# Mutating a minibinder against prophage protein gp36

The target was the Mu-like prophage protein gp36 from Brevinema andersonii, possibly a single domain of it: MKKNSETRYCSIEDIFNACQGTAVLSWAKDDSRESNETALSRINLAINRAEEEINLYIGKVYMLPLKQIPSSLTDICVRLTLYSLLSRKGLTENSSDTTIKHNRDSALKSLEMIANGKLDLGIKMPKEEHQICYSFRRKKW

The starting design was a 66-residue minibinder: SEENRRYIAELKSLIRFVERQLNQKIAAKNAVRPGSPRARQLAREIAIIQDFIRFLIIMLRAKEAQ

Backbone model:
Amino acid sequence: MKKNSETRYCSIEDIFNACQGTAVLSWAKDDSRESNETALSRINLAINRAEEEINLYIGKVYMLPLKQIPSSLTDICVRLTLYSLLSRKGLTENSSDTTIKHNRDSALKSLEMIANGKLDLGIKMPKEEHQICYSFRRKKW
Amino acid sequence: SEENRRYIAELKSLIRFVERQLNQKIAAKNAVRPGSPRARQLAREIAIIQDFIRFLIIMLRAKEAQ
Repeated sequence: MKKNSETRYCSIEDIFNACQGTAVLSWAKDDSRESNETALSRINLAINRAEEEINLYIGKVYMLPLKQIPSSLTDICVRLTLYSLLSRKGLTENSSDTTIKHNRDSALKSLEMIANGKLDLGIKMPKEEHQICYSFRRKKW
Repeated sequence: SEENRRYIAELKSLIRFVERQLNQKIAAKNAVRPGSPRARQLAREIAIIQDFIRFLIIMLRAKEAQ
């Protein structure tokens, strides 16, 4: 189990809350003979990759790392993680795969809106620190 | 160590959550006709969850021994 000394957007428990644990474990294994240790490692890797993807969007607006994680960001992270795990096995046209794809597409649209300033995470950032950071890096007087 | 205590607490939380899922699947299996395709699918899922719980308990015991 990952030690949480750093801010994380979702946990394995969050993943299992959102989807049947047997399905998640199956997607994380290349076949049923693989160990649970390997499966857990792949789930953690999928979470890490989802966090990296999220940071590409929100880092345009928020100073990272975030000091608090809103539940909306946890939900986005869960959706991206589930899609990543499912896609390891190859997406099909069945209804459950379609739902996970739709959930991922919706999560990406939300991230785009955050990056464009059309949606707010509701996290307090000091206005002056935010403005100063952009001024120092991007503006010439 | 504070980090080890937090890890143990998280692992215990996950074990409790997965145990609840196991109990739900056992109840669902008891509610369907024995030997039906649904009963066989639930039996396979129960076995997977039981194996995962066993793995988590081994991890927990190893961490508690540190």

The site was largely helical. The binder's first helix lay against target Ile12, Glu13, Phe16 and Asn17 and reached the loop residue Gln20. Its second helix covered target Thr22, Leu25, Asn36, Glu37 and Leu40, and also met Phe16.

All structures and binding effects here are computed predictions, not experimental findings.

## Step 1: Leu11→Tyr/Lys25→Asn

On the binder's first helix, Leu11 had no steady contact, while Lys25 hydrogen-bonded to target Gln20. The pair was flagged as a possible affinity gain and became the running best.

Tyr11 packed against target Met1 and Leu40, while Asn25 had no lasting partner. Binder Leu14 gained target Phe16, and binder Glu45 and Met59 lost their packing. The larger ring's reach may have outweighed these losses, though neither mutation was tested alone.

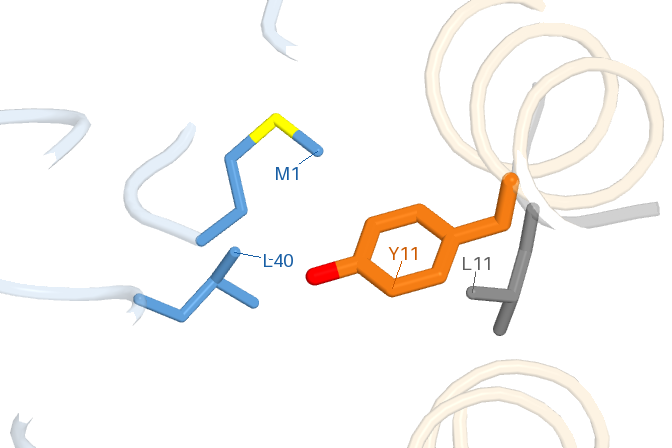
Leu11→Tyr beside target Met1 and Leu40, with the old side chain gray, the new one orange and target residues blue. Each close-up shows one of several predicted models, with close polar atoms joined by dashes; the text counts only contacts that most of the models share.

## Step 2: Phe52→Tyr/Phe55→Met

On the binder's second helix, Phe52 rested against target Phe16, Leu25 and Asn36, and Phe55 against target Asn36, Glu37 and Leu40. The mutations were predicted to render the binder far less potent at binding than the running best, and were dropped.

No reliable bound structure emerged. One plausible cost was placing a hydroxyl among mostly nonpolar neighbors.

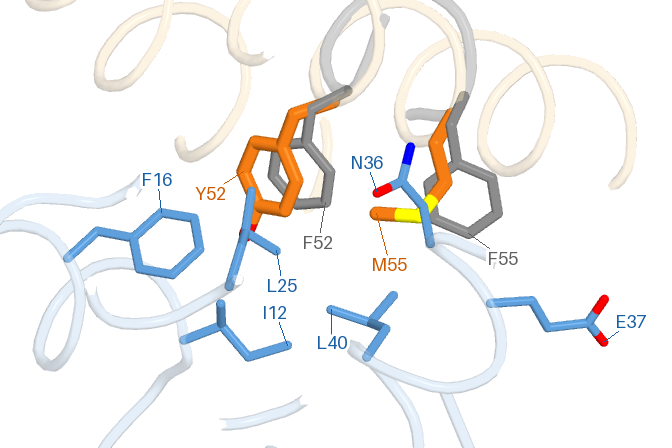
Phe52→Tyr/Phe55→Met laid onto the earlier pose, with target Ile12, Phe16, Leu25, Asn36, Glu37 and Leu40.

## Step 3: Tyr11→Leu/Ile48→Val

Binder Tyr11 touched target Met1 and Leu40, and Ile48, on the second helix, touched target Thr22. This variant was scored as probably a worse binder and was set aside.

Its placement was uncertain. Both side chains shrank, so lost packing at either position could have been responsible.

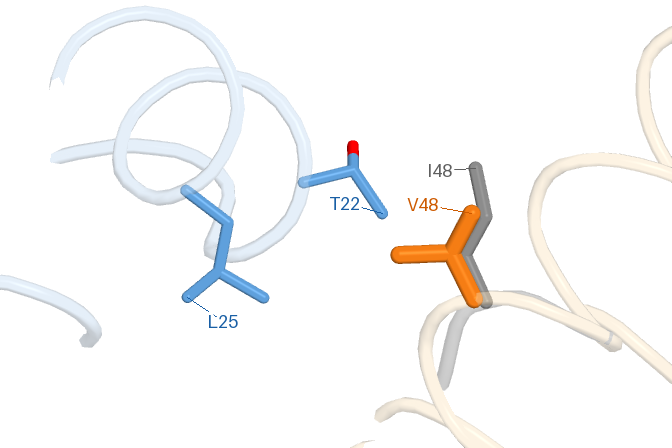
Ile48→Val beside target Thr22 and Leu25.

## Step 4: Glu10→Phe

Glu10, on the binder's first helix, formed a salt bridge with target Arg8. Basically, the mutation pushed predicted binding sharply downward, and Glu10 stayed.

The complex could not be modelled confidently. Phenylalanine cannot replace a charge pair, which this version of the binder may have relied on.

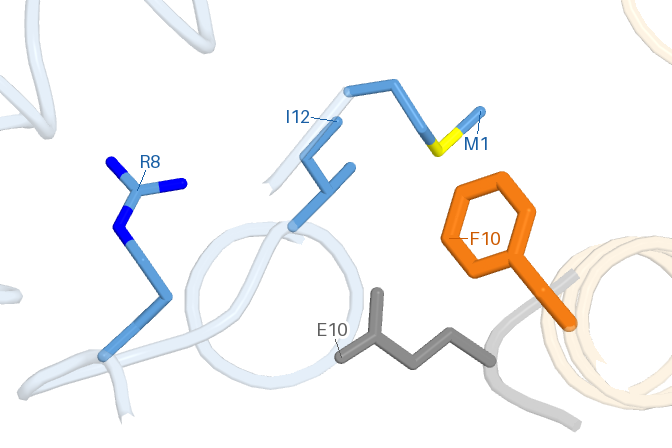
Glu10→Phe with target Met1, Arg8 and Ile12.

## Step 5: Glu3→Lys/Phe52→Trp

Binder Glu3, early in the first helix, only grazed target Asn4, whereas Phe52 sat among target Phe16, Leu25 and Asn36. If the binder took on both mutations, its engagement was expected to be severely impaired, so neither was kept.

There was no dependable pose to inspect. Tryptophan may have been too bulky, although the charge reversal could also have contributed.

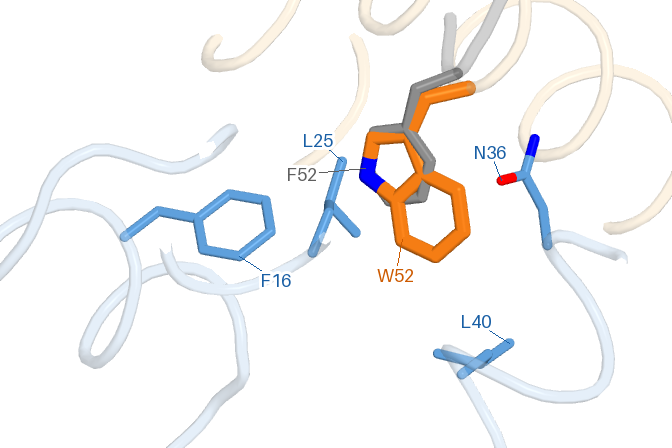
Phe52→Trp among target Phe16, Leu25, Asn36 and Leu40.

## Step 6: Phe52→Tyr

This mutation added only a hydroxyl to the binder ring facing target Phe16, Leu25 and Asn36. The variant's predicted affinity was seemingly far lower than that of the running best, which remained unchanged.

Although its binding mode was unresolved, this variant showed that Tyr52 alone could produce a large loss like that in step 2. Burying a hydroxyl without a hydrogen-bond partner is costly, and space may also have been tight.

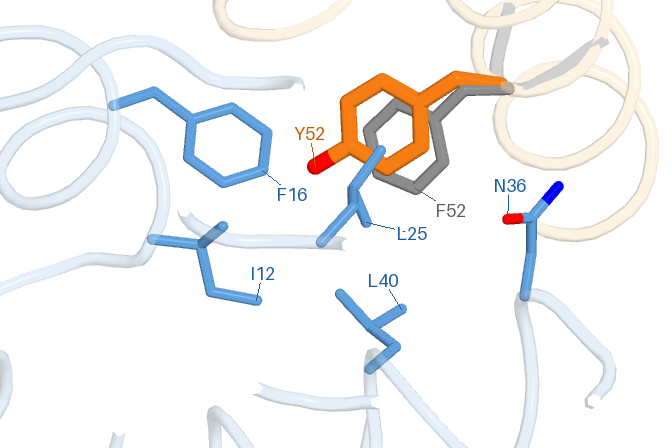
Phe52→Tyr laid onto the earlier pose, with target Ile12, Phe16, Leu25, Asn36 and Leu40.

## Step 7: Ser13→Arg/Asp51→Gln

Binder Ser13 hydrogen-bonded to target Glu13 from the first helix, and Asp51 to target Asn36 from the second. The prediction flagged a possible large affinity loss, and the pair was discarded.

The binder found no convincing position on the target. Two short polar side chains had become longer, perhaps disturbing their hydrogen bonds, but their effects could not be separated.

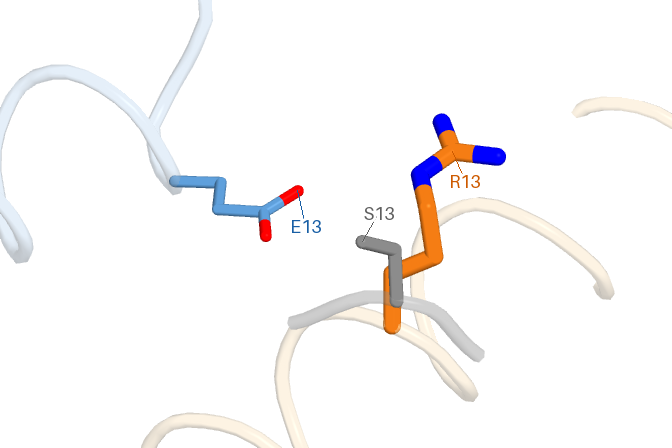
Ser13→Arg beside target Glu13.

## Step 8: Phe55→His/Lys63→Gln

Binder Phe55 covered target Asn36, Glu37 and Leu40, while Lys63, near the end of the second helix, had no stable contact. The mutations were expected to leave the binder much less potent at binding, and were not retained.

Without a trustworthy model of the complex, the cause remained open. Position 55 was the likelier source because it touched the target.

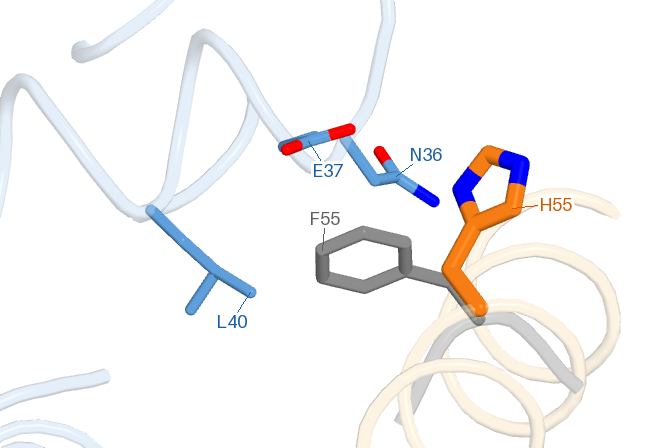
Phe55→His with target Asn36, Glu37 and Leu40.

## Step 9: Phe17→Ile

Phe17, on the binder's first helix, lay across target Glu13, Phe16 and Asn17. The variant was scored as probably a far better binder and became the running best.

Ile17 kept the same partners. One turn along, binder Gln21 gained hydrogen bonds to the backbone of target Cys19 and Gly21 and packed against Gln20, while binder Ser13 lost its hydrogen bond to target Glu13. The smaller, still nonpolar side chain plausibly let the helix settle toward the target loop. A mutation's benefit can thus appear at a neighboring residue.

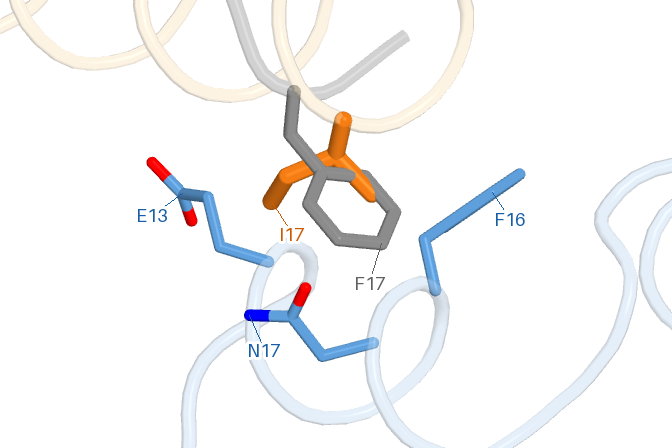
Phe17→Ile with target Glu13, Phe16 and Asn17.

## Step 10: Phe55→Tyr

Binder Phe55 still leaned on target Asn36, Glu37 and Leu40. The mutation moved predicted binding essentially nowhere, so phenylalanine stayed.

Tyr55 touched the same residues. This position apparently accommodated a hydroxyl without profiting from it.

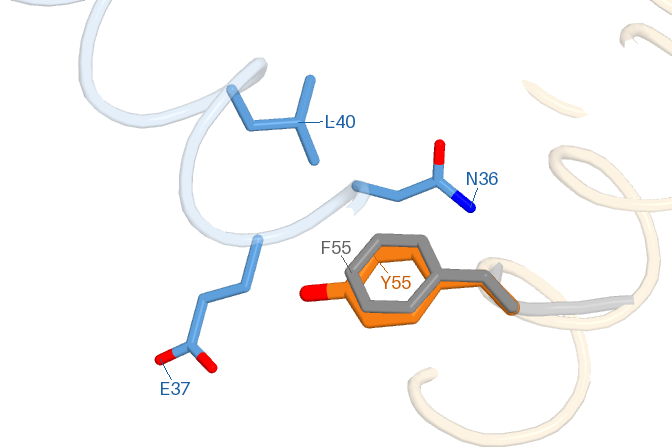
Phe55→Tyr with target Asn36, Glu37 and Leu40.

## Step 11: Ile17→Leu/Gln21→Thr

Binder Ile17 contacted target Glu13, Phe16 and Asn17. Binder Gln21 hydrogen-bonded to the backbone of target Phe16, Cys19 and Gly21 and rested on Gln20. With both mutations, engagement was predicted to be greatly impaired, and the running best stood.

Leu17 retained isoleucine's partners, but Thr21 made no steady contact. Binder Phe52 lost target Leu40, although binder Ser13 regained its hydrogen bond. Threonine was probably too short to reach the target backbone, though leucine's different shape may also have mattered.

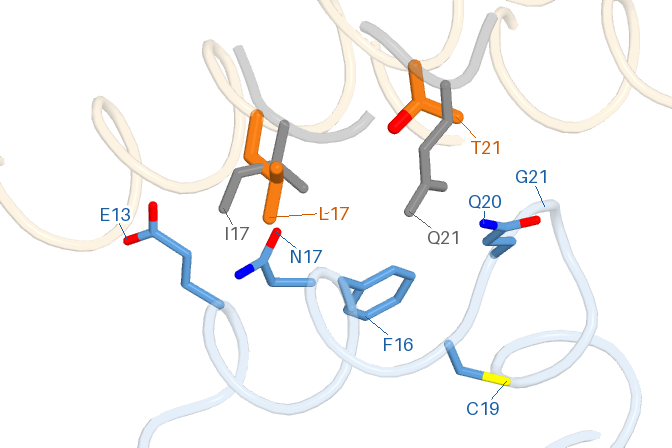
Ile17→Leu/Gln21→Thr with target Glu13, Phe16, Asn17, Cys19, Gln20 and Gly21.

## Step 12: Phe55→Asp/Lys63→Ala

Binder Phe55 met target Asn36, Glu37 and Leu40, and binder Lys63 still lacked a steady partner. The variant's computed affinity seemed about the same as that of the running best, and it was not adopted.

Asp55 packed against and hydrogen-bonded to target Asn36, while binder Met59 picked up target Glu37 and Leu40. These contacts may have compensated for the missing ring, so polarity alone was unlikely to explain step 8.

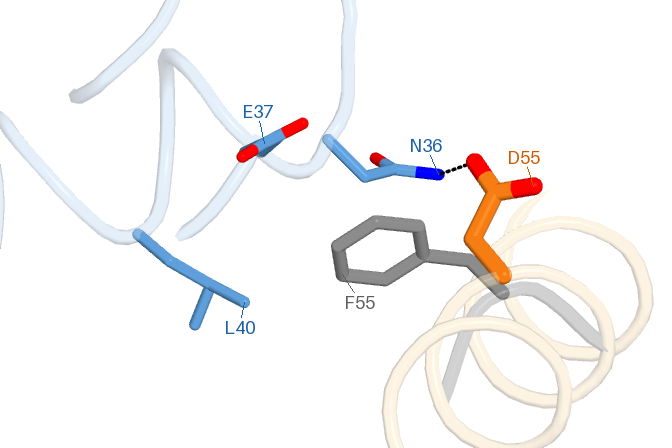
Phe55→Asp with target Asn36, Glu37 and Leu40.

## Step 13: Ser13→Arg/Phe52→Leu

Binder Ser13 touched target Glu13, and Phe52 now spanned target Phe16, Leu25, Asn36 and Leu40. The pair was flagged for a possible steep drop in affinity and was left behind.

Arg13 formed a salt bridge with target Glu13, while Leu52 kept the ring's partners except Leu40. Thinner nonpolar packing may have cost more than the charge pair returned, but arginine could itself have been harmful.

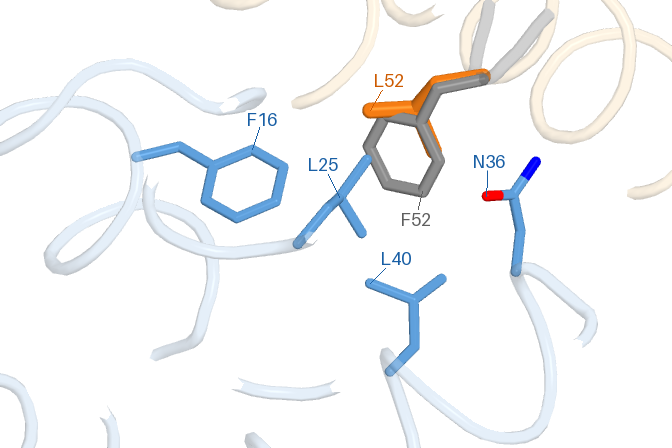
Phe52→Leu among target Phe16, Leu25, Asn36 and Leu40.

## Step 14: Glu45→Asn/Ile48→Tyr

Glu45 and Ile48, on the binder's second helix, both rested against target Thr22. The mutations were predicted to make binding less potent and were not carried forward.

Both new residues kept that contact, and Tyr48 added packing with target Leu25 and a hydrogen bond to target Lys29. The contacts did not explain the decline, a reminder that extra interactions need not improve a design.

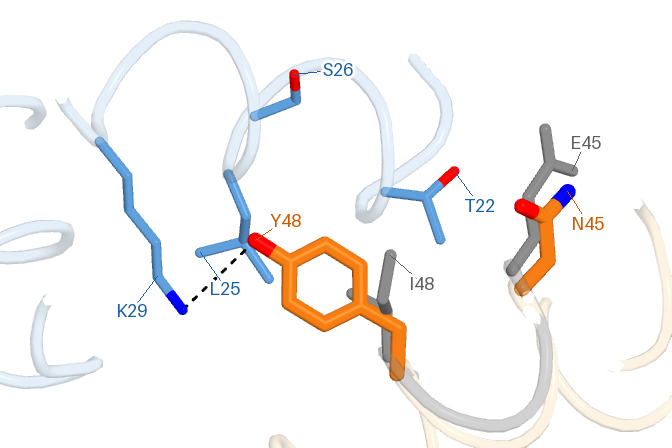
Glu45→Asn/Ile48→Tyr with target Thr22, Leu25, Ser26 and Lys29.

## Step 15: Ser13→Arg/Ile17→Asn

Binder Ser13 and Ile17 shared target Glu13, with Ile17 also touching target Phe16 and Asn17. The variant was rated as probably a far worse binder and was dropped.

Its bound arrangement was uncertain. A polar amide may have suited target Phe16 poorly. Arg13 was also suspect, since every variant carrying it fared badly, though it was never tested alone.

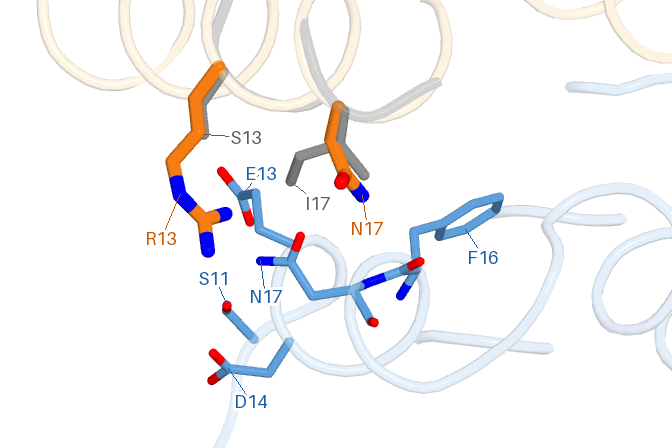
Ser13→Arg/Ile17→Asn laid onto the earlier pose, with target Ser11, Glu13, Asp14, Phe16 and Asn17.

## Step 16: Glu10→Phe/Ile49→Leu

Binder Glu10 now only brushed target Glu13, and Ile49, on the second helix, contacted target Thr22. Together, the mutations pushed predicted binding upward, and both were kept.

Phe10 packed against target Ile12 and Glu13, and Leu49 against target Gly21 and Thr22, while binder Leu14 lost target Ile12. Unlike in step 4, Glu10 had no salt bridge to surrender, which may have made the ring affordable. The gain could have come from either mutation or both.

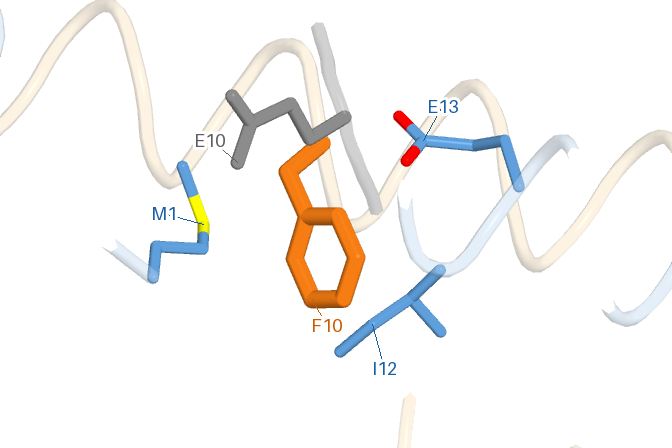
Glu10→Phe with target Met1, Ile12 and Glu13.

## The final design

The overall best carried Glu10→Phe/Leu11→Tyr/Phe17→Ile/Lys25→Asn/Ile49→Leu: SEENRRYIAFYKSLIRIVERQLNQNIAAKNAVRPGSPRARQLAREIAILQDFIRFLIIMLRAKEAQ

It was predicted to bind far better than the start, with a confidently modelled interface, although Tyr11 no longer featured among its contacts.

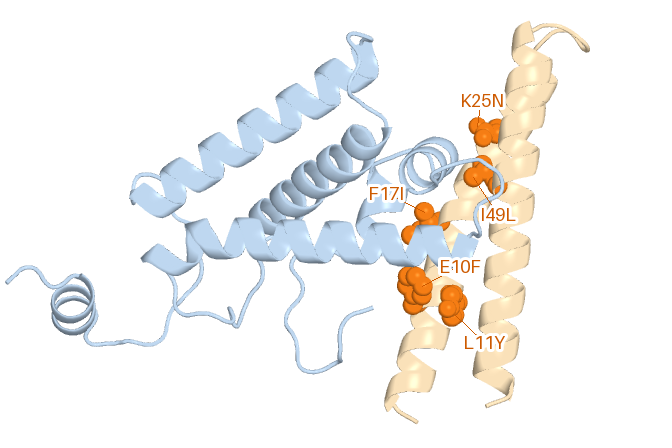
The final complex, with the target pale blue, the binder pale orange and side chains that differ from the start as orange spheres.

## What this target wants from a binder

The predictions favored nonpolar packing around target Phe16, supplied by binder Leu14, Ile17, Val18 and Phe52. Isoleucine outperformed phenylalanine at binder position 17, alongside a Gln21 long enough to hydrogen-bond to the target backbone. Phe10 and Leu49 were favored as a pair, extending the packing at target Ile12 and Gly21. Binder Glu45 and Ile48 stayed against target Thr22, and Asp51 bonded to target Asn36. With Ile17 present, position 55 accepted tyrosine or, alongside Ala63, aspartate.

The predictions argued against replacing binder Phe52, most directly with tyrosine, and against removing Glu10 while it paired with target Arg8. Binder Arg13, Asn17, Thr21, Val48, Tyr48 and His55 also looked worth avoiding, though each was judged only alongside another mutation.